# Reading a minibinder interface, edit by edit

The target was a SnoaL-like domain-containing protein from Sphingomonadaceae, possibly represented here by a single domain.

Target sequence: MANATDPFAGTSFGPQGKRPTTIEERVRLIEDHQDIARLMSLYAHYNDGGWEGQGPSHMGPSADLFVEEGVWDDCGTIGKAEGREKIRALFNTLRATPYVSHNVMNPLIDVDGDVARGHWHLIALSKWPNGRPVEDNDGHWSLAIYKVEFRRTSEGWRFTNMTINRGREMPQRGYNAPPQWSV

Starting minibinder, 71 residues: SDEGELTDEEYEEYKELLKAIVDFMEENKKDPGTNELLKEAKAVYEKMKRGEKEGVGAQVRDIREILAMMV

Predicted starting complex, target first:
């Protein structure tokens, strides 16, 4: 047993993954990790405008990645939506344009039977048409952490809780500037 | 359309969407006076309540895109 203090405060992940004893259990665990990672990637793709110029997205389908009682919580920046239909209502108001990208990376995933949790870093990029934030820059970087909880359902893995801890917002001067480098 | 003036139907739709965004963010505010995005959304919504149409479509699209990046 670990000590009473969690050595990974803010995360629940250790350096050693689970190692089931049977081949069948090991294969299932690998598939679970892959399916959970796929679910997180789908969330990012559903909320993107796409580098290939797909055009504006309608982000409401992201709600289908949650269970009915699922929670989306960005810890006070936009707000908290409790329930899949409230998540859908919020996301239906949003529209990513081309070149908005959510780059989810550095996954830590812990599967425990029919529940799981994950931790991702986010680097999101966008074009700011009016130089937002206040420094009149043409682009924006948003750095955050996704802390996500999952449940296996009859239709596959789904989010039960997504918490977004924002780290830093950074203006990107010259995002739309001609190709020239500042020294 | 995304590039042109809003039709009357689009205008009313955008006004309702923007109201929903403002209401949602205000319900969950920590300090609305320091939330620049909320302040901008409210300013655009006030323009729409007055029936102003110039540039409003672009402003609503910008607000939706910024929020979309942050989810």
């Amino acid at each position: 047993m670990a000590n009473a203090t969690d050595p990974f405060a803010g995360t629940s992940f250790g350096p050693q993954g689970k190692r089931p004893t049977t081949i069948e259990e090991r294969v299932r665990l690998i598939e679970d990790h892959q399916d959970i990672a796929r679910l997180m990637s789908l969330y990012a793709h559903y909320n993107d405008g796409g580098w290939e110029g797909q055009g504006p997205s309608h982000m409401g389908p992201s709600a289908d990645l949650f269970v009915e009682e699922g929670v989306w919580d960005d810890c006070g920046t936009i707000g908290k939506a409790e329930g899949r239909e409230k998540i859908r209502a919020l996301f239906n108001t949003l529209r990513a344009t081309p070149y908005v990208s959510h780059n989810v990376m550095n996954p830590l995933i812990d599967v425990d039977g029919d529940v799981a949790r994950g931790h991702w870093h986010l680097i999101a990029l966008s074009k700011w048409p009016n130089g937002r934030p206040v420094e009149d820059n043409d682009g924006h970087w948003s750095l955050a952490i996704y802390k996500v909880e999952f449940r296996r359902t009859s239709e596959g893995w789904r989010f039960t809780n997504m918490t977004i801890n924002r780290g830093r917002e950074m203006p990107q001067r010259g995002y739309n500037a001609p190709p020239q480098w500042s020294v | 359309s995304d590039e042109g003036e809003l039709t009357d139907e689009e205008y009313e739709e955008y006004k309702e969407l923007l109201k929903a965004i403002v209401d949602f963010m205000e319900e969950n505010k920590k300090d609305p006076g320091t939330n620049e995005l909320l302040k901008e959304a409210k300013a655009v919504y006030e323009k729409m309540k007055r029936g102003e149409k110039e540039g409003v479509g672009a402003q609503v699209r910008d607000i939706r895109e910024i929020l979309a990046m942050m989810v």

The site combined target loops, notably residues 76–79 and 94–100, with helix and strand residues such as Y43, W72, F91 and H102. In the starting design, the binder's first helix lay against target I78, L90 and T93, while its third helix and C-terminus reached toward target H102, R166 and Y146.

Every structure and binding effect described here is a computational prediction, not a measurement. Each candidate was made from, and compared with, the best design so far, called the reference.

## 1. L to D at position 17

Against the reference, this candidate won on predicted affinity. In the binder's first helix, the aspartate packed against target T93, as the leucine had. Elsewhere, binder E13 gained a salt bridge to target R95, binder I21 and R64 lost their contacts with T93, and binder A68 shifted from target M59 to V100. An acidic surface plausibly suited the nearby arginine. D17 was carried forward.

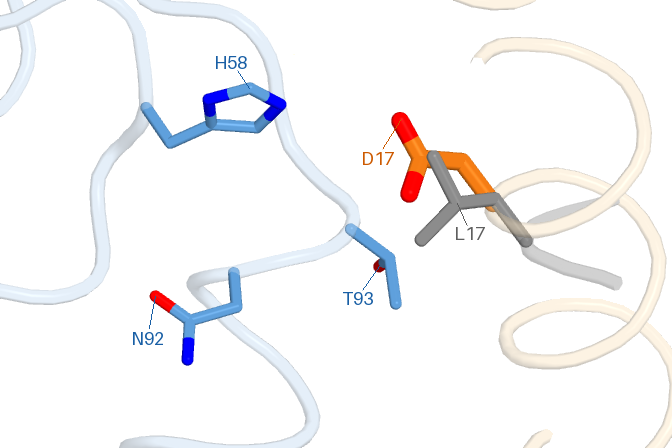
L to D at position 17 near target H58, N92 and T93, with the old side chain gray, the new one orange and target residues blue. Throughout, dashed lines are the polar contacts of just the one model drawn; the text follows the consensus of the predictions, so the two can differ.

## 2. D to R at position 62 and M to L at position 70

For this pair of third-helix edits, predicted binding moved upward. Binder D62 had only grazed target W128, N130 and R132, and the arginine grazed W128 alone. L70 kept the methionine's packing and backbone hydrogen bond with target R166 but lost its contact with T77. These contacts offered no clear explanation, and neither edit could be credited separately. Both entered the reference.

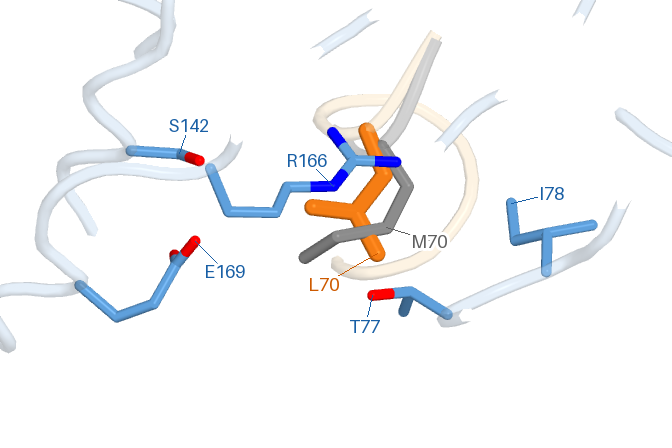
M to L at position 70, with target T77, I78, S142, R166 and E169.

## 3. R to F at position 61

Put simply, this edit made the modelled binder hold less tightly. The third-helix arginine had no steady target contact, whereas the phenylalanine packed against target Y99 and P129. However, binder N35 lost its hydrogen bond to the backbone of target T77, which may have outweighed the new packing. R61 stayed.

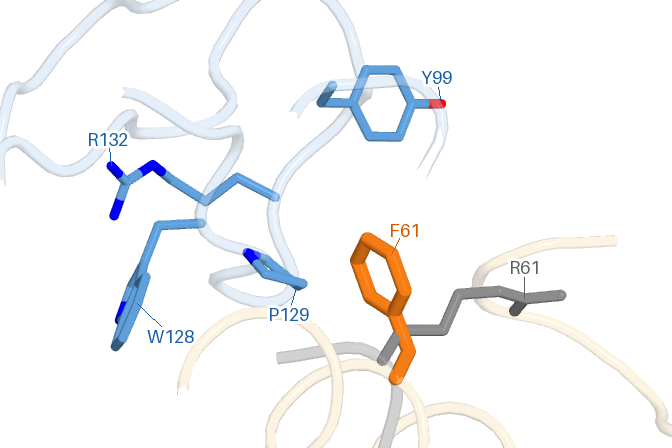
R to F at position 61, with target Y99, W128, P129 and R132.

## 4. D to V at position 17

Valine appeared to impair predicted binding. In the current reference, binder D17 both packed against target T93 and formed a salt bridge with R95. Valine kept only the packing, and binder E13 also lost its bridge to R95. Binder I21 and R64 regained contact with T93, but this apparently could not replace the charge pairing. D17 was retained.

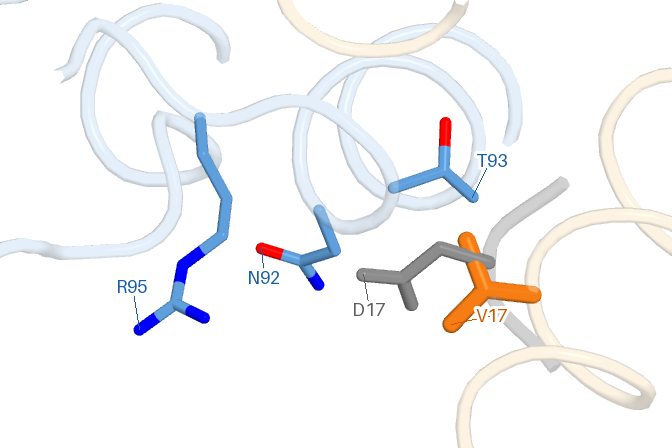
D to V at position 17, with target N92, T93 and R95.

## 5. E to P at position 3

The proline candidate lost to the reference on computed affinity. Binder E3, in the N-terminal loop, had rested against target P129, while proline made no steady contact. Binder K29 gained contacts with target G76 and T77, yet the edit was not kept. The shorter, more rigid residue may have left the tail unable to reach the target.

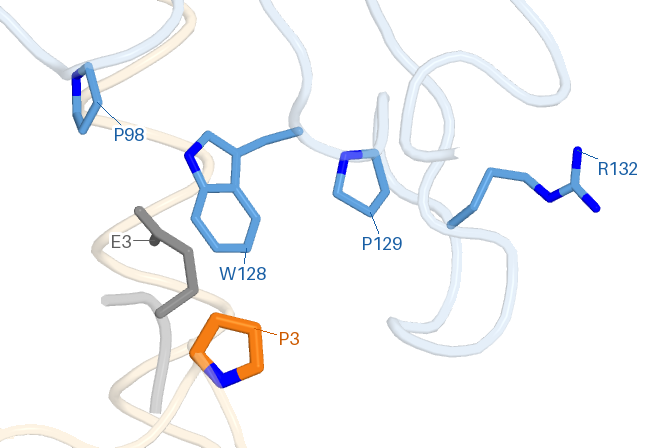
E to P at position 3, with target P98, W128, P129 and R132.

## 6. M to Q at position 69

The direction of predicted binding here was downward. From the third helix, binder M69 had packed against target V100, A124, L125, S126 and H140. Glutamine kept S126 and H140 and added a hydrogen bond to the H140 backbone, but gave up the nonpolar residues. This pocket seemed to prefer a greasy side chain to a polar one of similar length, and M69 stayed.

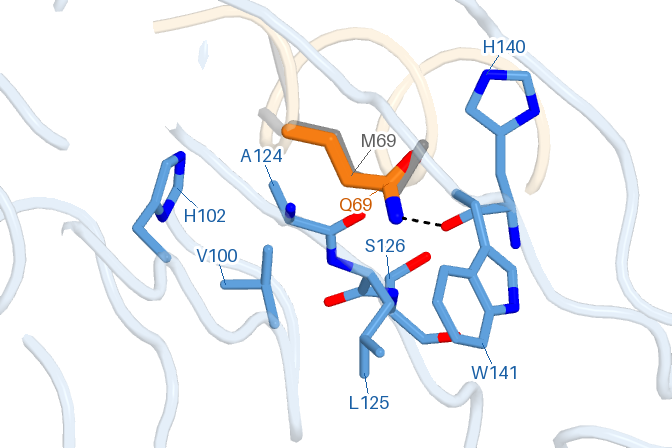
M to Q at position 69, with target V100, H102, A124, L125, S126, H140 and W141.

## 7. L to K at position 67

With lysine, the binder was expected to stick far less tightly. Binder L67, in the third helix, had packed against target I78 and L94. The candidate could not be placed reliably on the target, so its contacts were unknown. Burying a charge against aliphatic side chains would probably be costly. The leucine was retained.

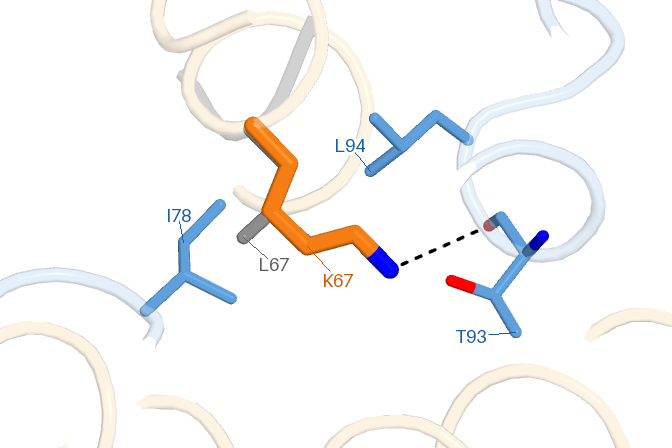
L to K at position 67, with target I78, T93 and L94.

## 8. F to I at position 24 and M to Y at position 25

Together, these first-helix edits appeared to impair predicted binding severely. Binder F24 had covered target I78, G79, A81 and L90, and M25 had also touched I78. No trustworthy bound arrangement emerged for the candidate. Losing a broad ring at one position or adding one at the next could have spoiled the fit, but the effects could not be separated. Neither edit was kept.

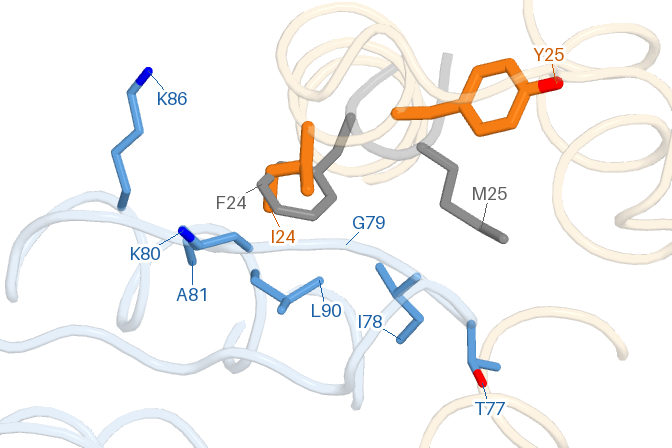
F to I at position 24 and M to Y at position 25, with target T77, I78, G79, K80, A81, K86 and L90.

## 9. N to M at position 35

Against the reference, methionine lost heavily on predicted affinity. Binder N35, in the loop after the first helix, had hydrogen-bonded to the backbone of target T77. Methionine lacks the amide for this and made no steady contact. Neighboring binder T34 formed its own bond to that backbone, apparently a poor substitute. N35 stayed.

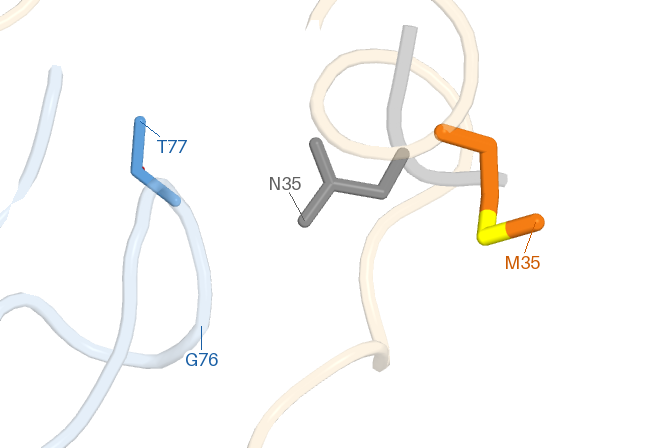
N to M at position 35, with target G76 and T77.

## 10. D to L at position 17

Restoring the original leucine sent predicted binding sharply downward. Like valine, it packed against target T93 but could not form the salt bridge to R95, and binder E13 stopped packing on that arginine. The case for an acid here grew stronger, although the contacts did not explain why leucine cost more than valine. D17 remained.

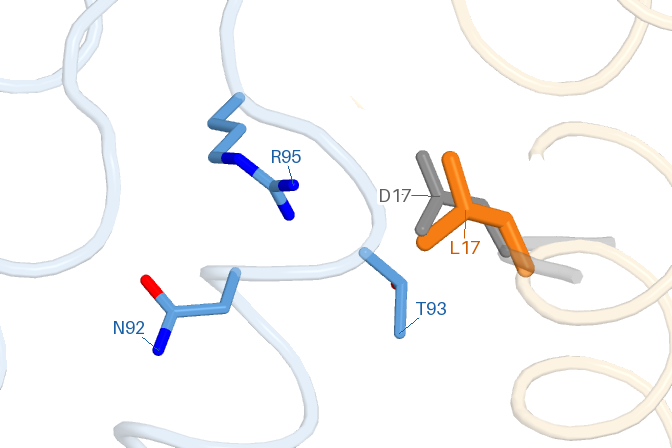
D to L at position 17, with target N92, T93 and R95.

## 11. V to A at position 71

In short, alanine loosened the modelled binder's grip. The binder's C-terminal valine had packed against target N47, M59, W72 and F91, while its backbone hydrogen-bonded to Y43 and Y146. Alanine kept only the bond to Y43. A methyl group was probably too small to fill this largely hydrophobic pocket and steady the terminus, and V71 was retained.

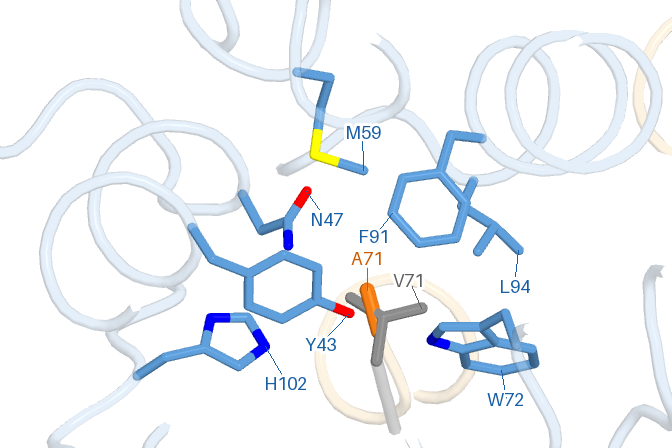
V to A at position 71, with target Y43, N47, M59, W72, F91, L94 and H102.

## 12. E to P at position 3 and R to F at position 64

This pair appeared to have little effect on predicted binding. Binder P3 lost the glutamate's contact with target P129 and only brushed R132. In the third helix, F64 packed against target R95 as R64 had, without placing positive charges together. Since the proline alone had been unfavorable, the phenylalanine may have offset it, though it was never tested by itself. The reference was unchanged.

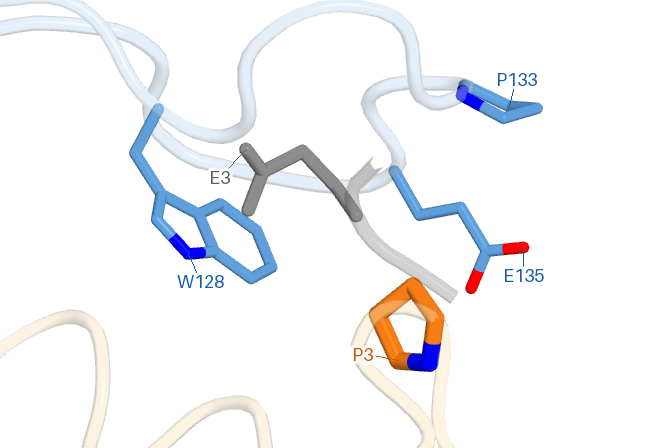
E to P at position 3, with the old binder laid onto the new pose and target W128, P133 and E135 drawn.

## 13. N to Q at position 35

Glutamine fell far behind the reference on computed affinity. It preserved the amide, yet lost the hydrogen bond to the target T77 backbone and made no steady contact, while binder D31 and T34 picked up target G76. Taken with the methionine result, this suggested that the loop needed asparagine's short reach as well as its polarity. N35 stayed.

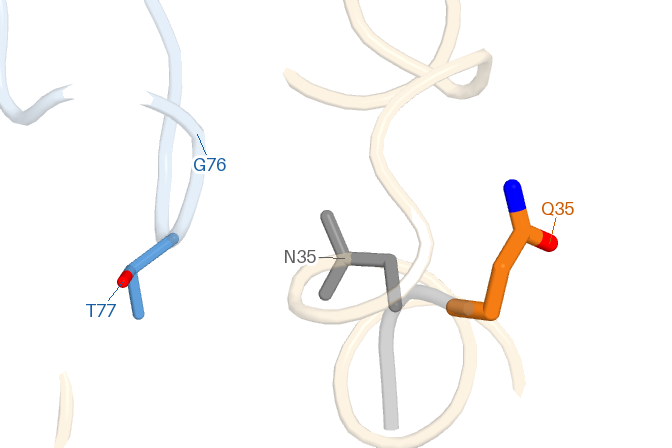
N to Q at position 35, with target G76 and T77.

## 14. K to A at position 29

Here, predicted binding moved upward. Binder K29, in the loop after the first helix, had no steady target contact, and alanine only skimmed target residues 76–79. Next door, however, binder K30 gained packing and a backbone-to-backbone hydrogen bond with target G76. The smaller side chain may have let the two loops settle closer together. A29 was carried forward.

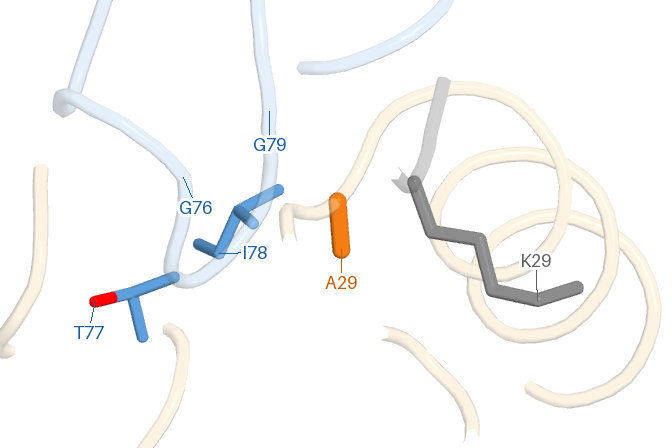
K to A at position 29, with target G76, T77, I78 and G79.

## 15. G to R at position 33

Put plainly, arginine made the binder's predicted hold weaker. The loop glycine had no steady target contact, whereas arginine packed against target R166 and hydrogen-bonded to the G167 backbone. Meanwhile, binder N35 lost its bond to target T77, and binder M25 and K30 lost their packing on target I78 and G76, respectively. Replacing the flexible glycine may have reshaped the loop. G33 was retained.

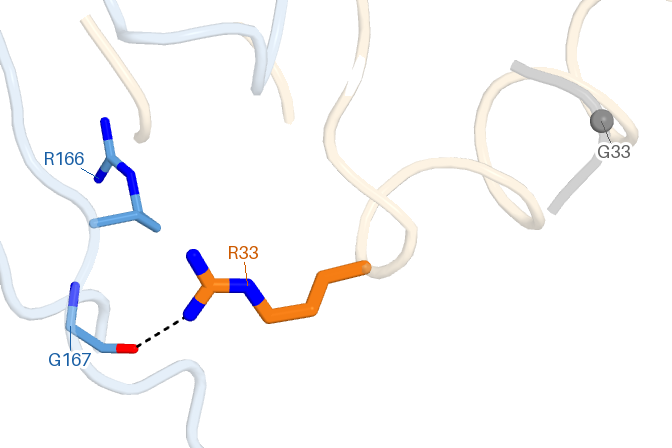
G to R at position 33, with the old binder laid onto the new pose and target R166 and G167 drawn.

## What the predictions favor

The best design was candidate 14, carrying L to D at position 17, K to A at position 29, D to R at position 62 and M to L at position 70. Its predicted binding was far better than that of the start, and its interface was modelled with confidence.

Final sequence: SDEGELTDEEYEEYKEDLKAIVDFMEENAKDPGTNELLKEAKAVYEKMKRGEKEGVGAQVRRIREILAMLV

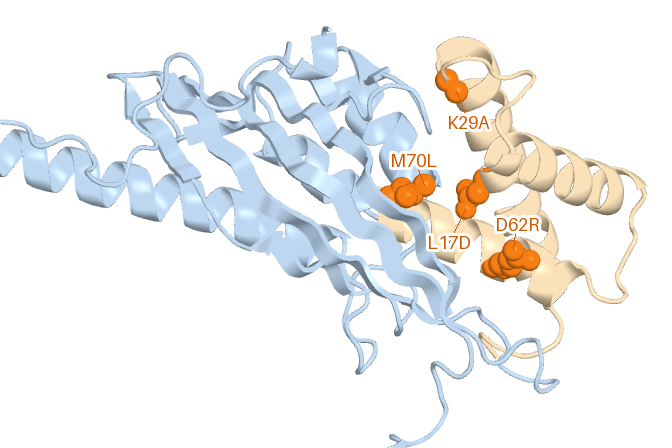
The final complex, with the target pale blue, the binder pale orange and side chains that differ from the start shown as orange spheres.

The predictions favored a hydrophobic core to the interface: binder L67 against target I78 and L94, M69 against target V100, A124 and L125, and V71 among target M59, W72 and F91. Binder F24 and M25 covered the region around target I78, though they were tested only together. Backbone hydrogen bonds tied the binder's last residues to target H102, R166, Y43 and Y146.

Around that core, they favored an acid at binder position 17, working alongside E13 to pair with target R95. Facing target G76 and T77, they favored a binder loop with a small residue at 29, glycine at 33 and asparagine at 35. R62 and L70 were supported only as a pair.

The changes to avoid were charge or polarity at the hydrophobic anchors, a smaller terminal side chain, a nonpolar residue at 17, proline at 3 on its own, and new contacts gained at the expense of the hydrogen bond from binder N35 to target T77.